The starting design is a 74-residue minibinder modelled against an acyl-CoA thioesterase from Streptomyces. Its second strand pairs with a target strand, backbone to backbone, while its first helix rests against the neighbouring target helices. Every structure and binding effect described here comes from computation, not experiment.

Target sequence: MFAGRVFGGCVAAFASEVARAFAPHLVLGGIQGSYPRAASPGPIEGRVETVRKGRSTELVRVDLIQGDELVFTAQAWLLDSRLVPTDETVTGAEPPASAAPVTWLEDEVAFFKNLEVRAIDYPLTPAGLGDGVPRCEVWVRGRPDLIGEATHGAAVDLLLFDSFLLECVFRSEGVGTVQPITLDLGVRWTRHVPIQAWRRLTTEATITDGIALAEGTHRTADGTLLSTATTLGRLLRRADTAAQK

Starting binder sequence: MEDISIEVIKDSLNRARVKAWLDEKDFFEIFIASNYVVKYVKPKKIGGNIVRSSKDVPEEARKELREKYGIKLI

Modelled complex:
């Protein structure tokens, strides 16, 4: 939670859960959503309706509402599980020992206590942010004993992508110089994996004065593409922080 | 641990509403609870709507939620 607001990945992951509760016999093939307003901790209502229903595919609209405000609006393709299968096998491939654990994120964002992150190319401390590198590469997974084996890997994927897409801006520019605001998030899967399966997450951004355009992938340890993501961020650059404080 | 309430309401036009409490602190508990509602609650027809509620999760599953995850459904 940042400044009394709910993290955009949590919002998108909740929208994916709304879609799954709507059609529990289908799996998420893709979701594309926009954040008209920031969400806050508190009551939330997800609304879902069919846009088009086919034999093995269903397009739905998902809207998340708080206090009559739209905080997220998305379309999602729900697909027969045979079209985007879940690989229930957990590979024995562990990240290399040289991939050091990233532990400082848990102090910034509470849900990271339920996740594991190891660095391939990502700062091991917050002091490493601001190094001019608009890119992140990490090994990531969920902890099933903390978030349940029944939790779908797609929800974890949405949290992980949102956590590291515009993180490229913080890495490149530093935390105190710019505030990225997520405008949208799109994610598409070729297959699902369990929450405990290691994902190699790579993100990168093109950063301009006012906008960041970021993209990322999750891959298996052997390089097979699992999912891709994109996001557009608006950048608020701090012009007068020292004078105001 | 915060008590969790989830209600999934599907109307006659195949539209649904899901009401919950969103909080990053307990975020994954909402997913766990939702999975149990989806898995263990048979839909009921109420006033033309099809409803699944966390109130209707069977006691055996509620016990599992408490023992494994410390989650209490209401």
């Amino acid at each position: 939670m940042f400044a009394g607001r709910v993290f955009g990945g949590c919002v998108a992951a909740f929208a994916s859960e709304v879609a799954r509760a709507f059609a529990p016999h289908l799996v998420l093939g893709g979701i594309q959503g926009s954040y008209p307003r920031a969400a806050s901790p508190g009551p939330i209502e997800g609304r879902v309706e069919t846009v088009r229903k086919g034999r093995s595919t269903e397009l739905v609209r998902v809207d998340l509402i708080q206090g009559d405000e739209l905080v997220f609006t998305a379309q999602a393709w729900l697909l027969d599980s045979r079209l985007v299968p879940t690989d229930e096998t957990v590979t024995g491939a562990e990240p290399p020992a040289s991939a050091a654990p990233v532990t400082w994120l848990e102090d910034e964002v509470a849900f990271f206590k339920n996740l594991e992150v190891r660095a391939i190319d990502y700062p091991l401390t917050p002091a490493g942010l601001g190094d001019g590198v608009p890119r992140c590469e990490v090994w990531v997974r969920g902890r099933p004993d903390l978030i349940g084996e029944a939790t779908h890997g797609a929800a974890v994927d949405l949290l992980l992508f949102d956590s590291f897409l515009l993180e490229c801006v913080f890495r490149s520019e530093g935390v105190g110089t710019v505030q990225p605001i997520t405008l949208d998030l799109g994610v598409r899967w070729t297959r699902h994996v369990p929450i405990q399966a290691w994902r190699r997450l790579t993100t990168e951004a093109t950063i301009t004065d006012g906008i960041a355009l970021a993209e990322g992938t999750h891959r298996t340890a052997d390089g097979t593409l699992l999912s891709t993501a994109t996001t557009l961020g608006r950048l608020l650059r701090r012009a007068d922080t020292a004078a105001q404080k | 641990m915060e008590d969790i309430s989830i209600e999934v309401i599907k109307d006659s036009l195949n539209r649904a509403r899901v009401k919950a409490w969103l909080d990053e602190k307990d975020f994954f508990e909402i997913f766990i609870a939702s999975n149990y509602v989806v898995k263990y609650v048979k839909p009921k027809k109420i006033g033309g709507n099809i409803v699944r509620s966390s109130k209707d999760v069977p006691e055996e599953a509620r016990k599992e939620l408490r023992e494994k995850y410390g989650i209490k459904l209401i």

Along the paired strand, binder Ala16, Val18, Ala20 and Leu22 face a nonpolar stretch of the target that includes Phe22, Val18, Phe14 and Ile44. The binder's helix adds Phe27, Phe28 and Phe31. Each mutant is built from the current lead, the best design so far, and compared with it.

## Phenylalanine 27 to isoleucine

The predicted binding outcome for phenylalanine 27 to isoleucine is a large gain over the start. In the binder's first helix, Phe27 lies against target Cys10, Ala13 and Leu159. Isoleucine keeps Cys10 and trades the others for target Phe111, while binder Asp23 picks up target Pro41. A smaller, branched hydrophobe may fit this spot more comfortably. This mutant becomes the lead.

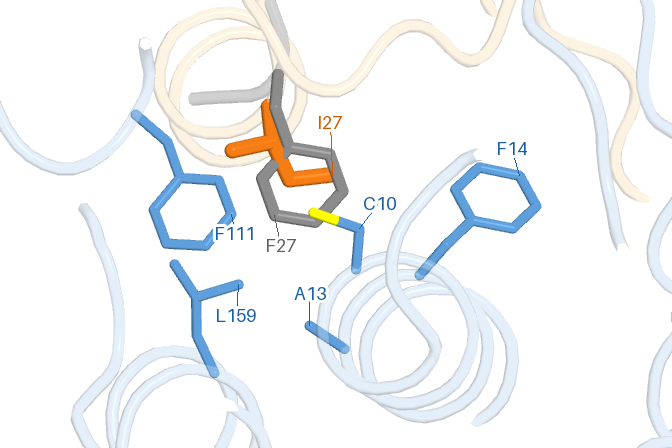
Phenylalanine 27 to isoleucine, with the old side chain gray, the new one orange, and target residues including Cys10, Phe111 and Leu159 blue. In every panel, a dashed line is a polar contact in that particular model; the description keeps to bonds found in a majority of the models.

## Arginine 17 to phenylalanine, leucine 22 to methionine

Arginine 17 to phenylalanine with leucine 22 to methionine is predicted to make the binder far less potent. On the lead's paired strand, Arg17 touches target Glu45, and Leu22 nestles among target Val6, Phe14 and Ile44. The mutant cannot be placed reliably on the target, and either mutation could be responsible. Neither is kept.

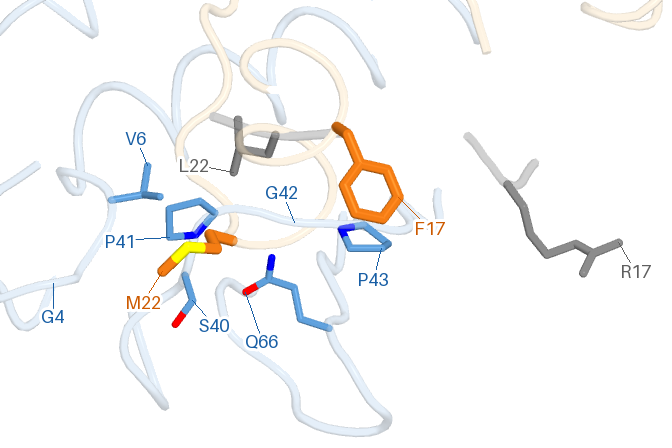
Arginine 17 to phenylalanine and leucine 22 to methionine, overlaid on the lead's pose near target Val6, Gly42 and Pro43.

## Glutamate 24 to histidine

Against the current lead, glutamate 24 to histidine likely loses on modelled binding. From a binder loop, Glu24 hydrogen-bonds to the backbone of target Phe7 and touches target Cys10. Histidine contacts target Val6 and Cys10 but lacks the hydrogen bond, which may explain the loss. Binder Asp23 also leaves target Pro41. Glutamate stays.

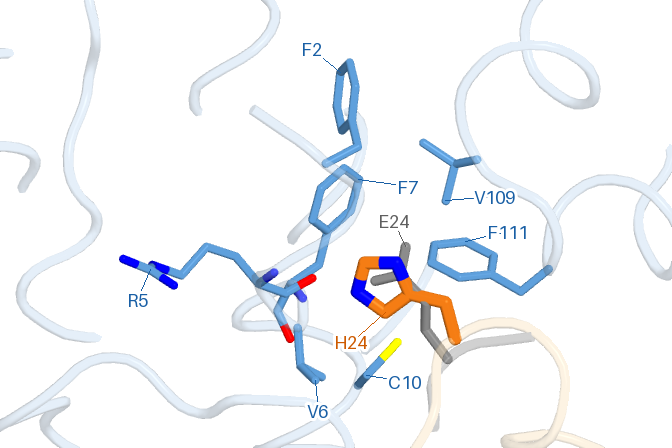
Glutamate 24 to histidine beside target Val6, Phe7 and Cys10.

## Alanine 20 to leucine, phenylalanine 31 to tyrosine

Alanine 20 to leucine with phenylalanine 31 to tyrosine seems to diminish predicted affinity sharply. The lead's strand sets Ala20 against target Phe14, and its helix sets Phe31 among target Ala13, Glu17, Thr151 and Ala155. No dependable arrangement emerges for the mutant. Tyrosine's hydroxyl may be hard to accommodate, but the two effects cannot be separated. Both mutations are dropped.

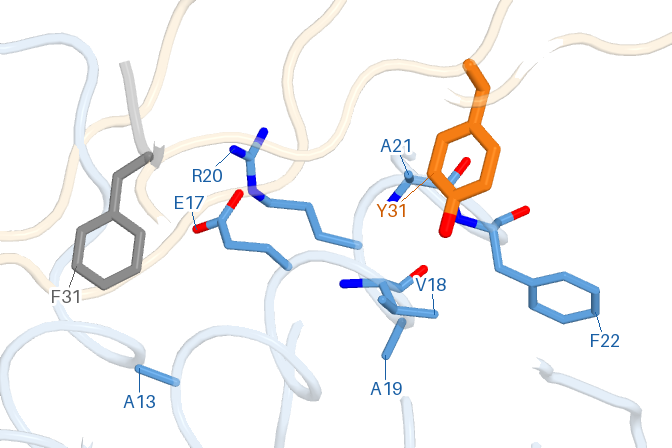
Phenylalanine 31 to tyrosine, overlaid on the lead's pose near target Ala13 and Glu17.

## Phenylalanine 31 to asparagine

What phenylalanine 31 to asparagine produces is much weaker computed binding. A short polar amide replaces the helix's aromatic ring, and the binder's position becomes uncertain. Asparagine probably cannot fill the space between target Ala13, Glu17, Thr151 and Ala155. The lead keeps Phe31.

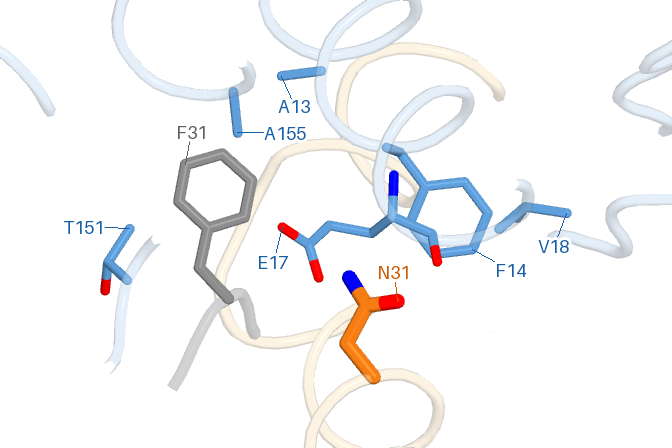
Phenylalanine 31 to asparagine, overlaid on the lead's pose among target Ala13, Glu17, Thr151 and Ala155.

## Lysine 10 to arginine, alanine 16 to leucine

The mutant combining lysine 10 to arginine and alanine 16 to leucine is expected to bind more tightly than the current lead. Both original residues touch target Phe22, as do their replacements. Arg10, on the binder's first strand, adds a hydrogen bond to that residue's backbone. Leu16 keeps the strand pairing with target Val48 and also reaches target Ala21. Either addition could outweigh small losses elsewhere, including the hydrogen bond from binder Asn35 to target Arg20. Both carry forward.

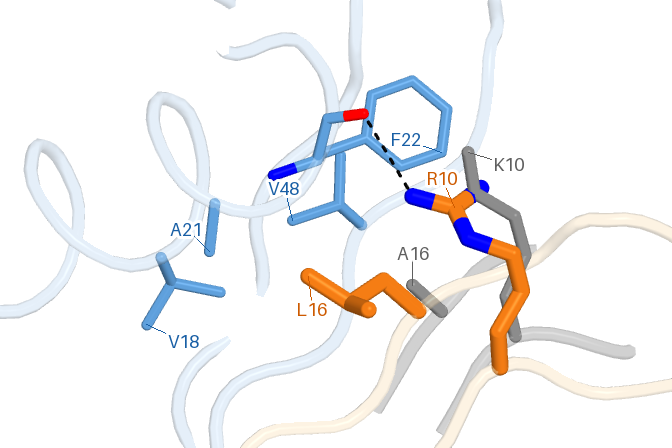
Lysine 10 to arginine and alanine 16 to leucine, with target Ala21, Phe22 and Val48.

## Tryptophan 21 to asparagine

For tryptophan 21 to asparagine, the predicted outcome is a large gain in binding over the current lead. Trp21, on the paired strand, lies across target Gly42 and Pro43, whereas asparagine touches only Gly42. The contacts do not explain the improvement. Asn21 joins the lead.

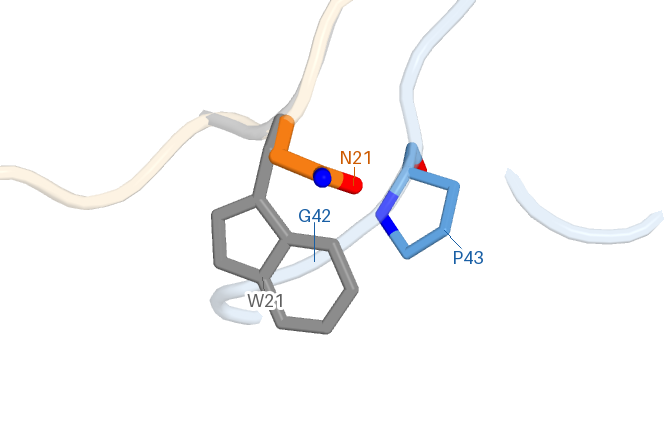
Tryptophan 21 to asparagine next to target Gly42 and Pro43.

## Arginine 10 to histidine, glutamate 24 to lysine

Arginine 10 to histidine with glutamate 24 to lysine may leave the binder far less potent, by prediction. The lead's hydrogen bonds to the backbones of target Phe22 and Phe7 both disappear: His10 only grazes Phe22, and Lys24 finds no lasting partner. Lysine's side chain cannot accept a hydrogen bond as glutamate's can, though either mutation may contribute. A new bond from binder Asp26 to target Asn114 evidently does not compensate, and the lead stands.

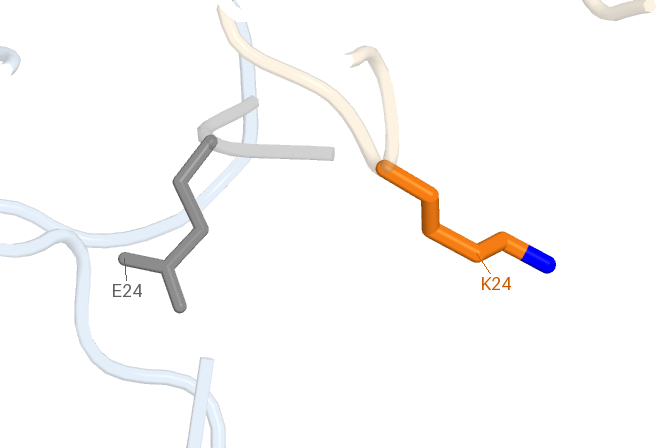
Glutamate 24 to lysine, with the earlier binder overlaid on the mutant's pose.

## Mutations at positions 10, 15 and 69

Together, arginine 10 to tryptophan, arginine 15 to asparagine and tyrosine 69 to arginine likely tie with the current lead on computed binding. Trp10 leans on target Phe22 instead of hydrogen-bonding to it, and binder position 15 makes only glancing contact either way. In the binder's second helix, position 69 shifts from target Ile147 and Gly148 to Leu146. These sites may be tolerant, or the effects may cancel. None of the mutations is kept.

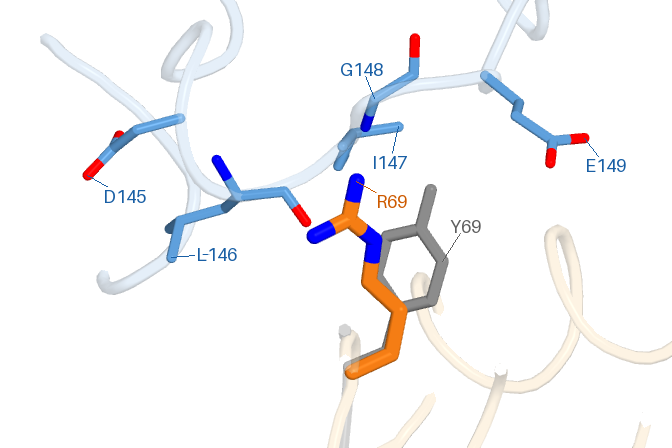
Tyrosine 69 to arginine near target Leu146, Ile147 and Gly148.

## Valine 18 to glutamine

Valine 18 to glutamine appears to reduce modelled affinity greatly. Binder Val18 sits mid-strand, pairing with the backbone of target Gly46 and pressing against the target's Phe14 and Val18. The mutant has no trustworthy placement, plausibly because burying a polar amide among these hydrophobes is costly. Valine remains.

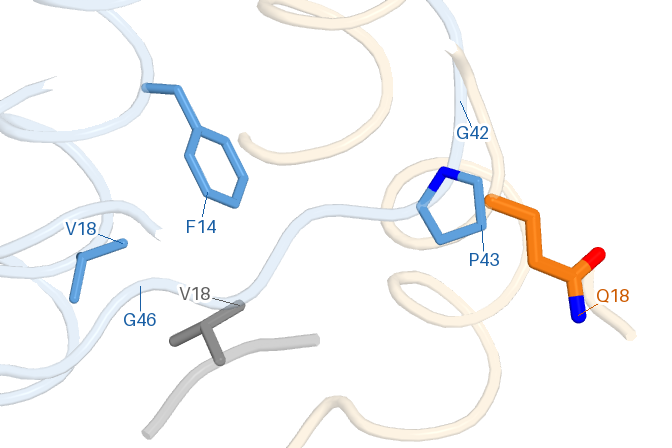
Valine 18 to glutamine, overlaid on the lead's pose near target Phe14, Val18 and Gly46.

## Mutations at positions 25, 34 and 35

What lysine 25 to aspartate, serine 34 to leucine and asparagine 35 to arginine jointly produce is tighter predicted binding. In the binder's loop, Asp25 settles against target Ala110, which lysine only brushes. On the first helix, Leu34 meets target Glu17, where serine has no stable contact. Arg35 reaches target Ala150, though it brings a positive charge close to target Arg20. The added packing may outweigh that repulsion, but no single mutation can claim the credit. All three enter the lead.

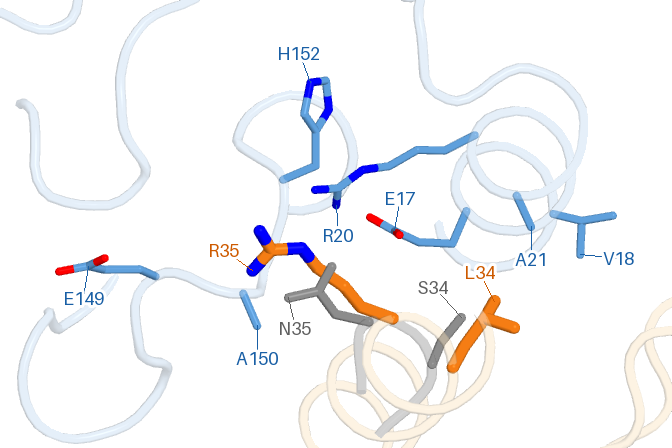
Serine 34 to leucine and asparagine 35 to arginine, with target Glu17, Arg20 and Ala150.

## Leucine 34 to phenylalanine

The leucine 34 to phenylalanine mutant is expected to bind less tightly than the current lead. The ring retains target Glu17 and adds target Val18 and Ala21, but binder Arg17 loses target Glu45 and binder Phe28 loses target Thr151. Extra bulk here may nudge the rest of the interface out of place. Leucine is retained.

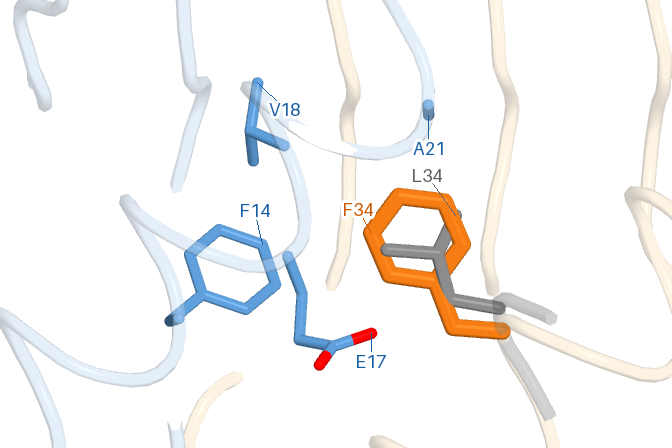
Leucine 34 to phenylalanine beside target Glu17, Val18 and Ala21.

## Lysine 72 to asparagine

Compared with the current lead, the computed binding outcome for lysine 72 to asparagine is a wash. Neither side chain holds a contact with the target from this binder loop, which probably explains the indifference. The lead is unchanged.

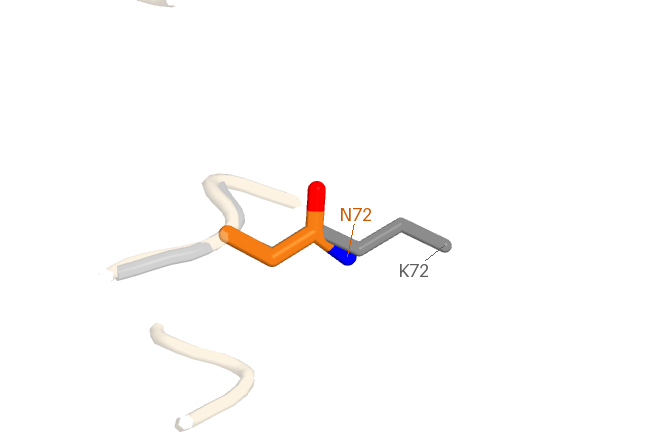
Lysine 72 to asparagine on the binder.

## Alanine 20 to phenylalanine

Alanine 20 to phenylalanine is predicted to leave the binder about equally potent. Phe20 preserves the contact with target Phe14 and the backbone bond to target Ile44, and adds packing against Ile44. Farther along, binder Asn14 loses its hydrogen bonds to target Thr50, perhaps offsetting the gain. A large hydrophobe apparently fits here, but the lead keeps alanine.

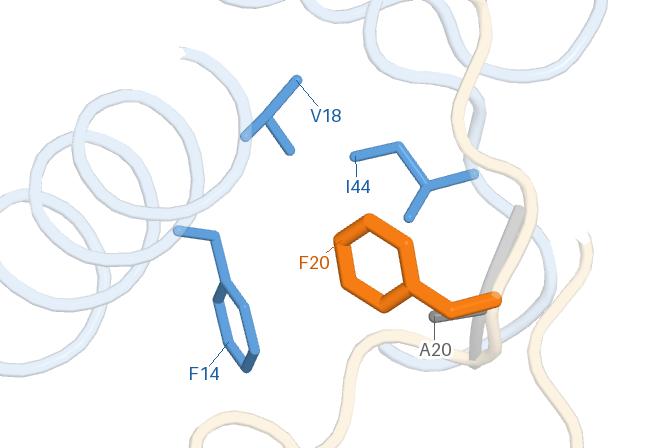
Alanine 20 to phenylalanine among target Phe14, Val18 and Ile44.

## Alanine 20 to glutamine

Against the current lead, alanine 20 to glutamine likely loses heavily on predicted binding. Alanine rests on target Phe14, while the glutamine mutant finds no convincing bound position. Since the larger phenylalanine is tolerated, polarity is a likelier cause than size. The mutation is discarded.

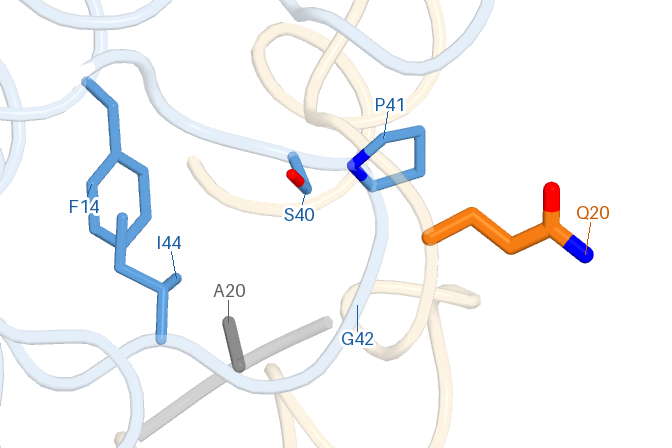
Alanine 20 to glutamine, overlaid on the lead's pose near target Phe14 and Ile44.

## What this target wants

The best design of the series carries Arg10, Leu16, Asn21, Asp25, Ile27, Leu34 and Arg35. It has a confidently modelled interface and is predicted to bind far better than the start.

Final binder sequence: MEDISIEVIRDSLNRLRVKANLDEDDIFEIFIALRYVVKYVKPKKIGGNIVRSSKDVPEEARKELREKYGIKLI

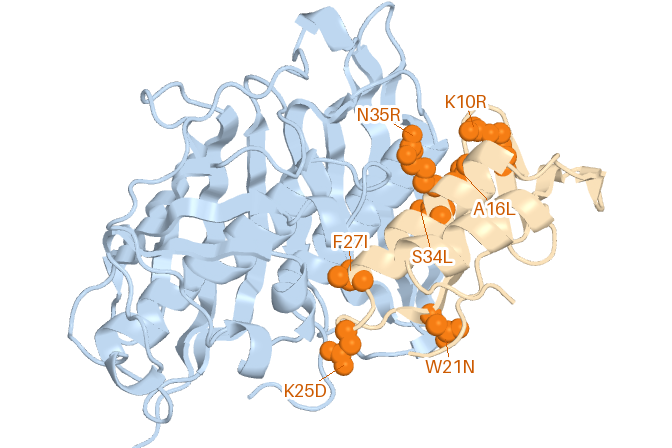
The final complex, with the target pale blue, the binder pale orange, and side chains that differ from the start as orange spheres.

The predictions favor a binder strand paired along target Gly42 to Thr50, with nonpolar side chains at binder positions 16, 18, 20 and 22. At position 21, they strongly prefer asparagine to tryptophan. On the binder's first helix, they favor isoleucine over phenylalanine at 27, phenylalanine at 31, and leucine over phenylalanine at 34. Binder Phe28 packs broadly around target Phe111 and Leu159, though no mutant tests it. Binder Glu24 supplies a hydrogen bond to the target backbone that appears worth preserving, while the one from Arg10 may be replaceable by aromatic packing.

The clearest things to avoid, on these predictions, are polar amides at binder positions 18, 20 and 31, along with histidine or lysine in place of Glu24. Added bulk also deserves caution, since a larger side chain can gain local contacts while others slip away elsewhere.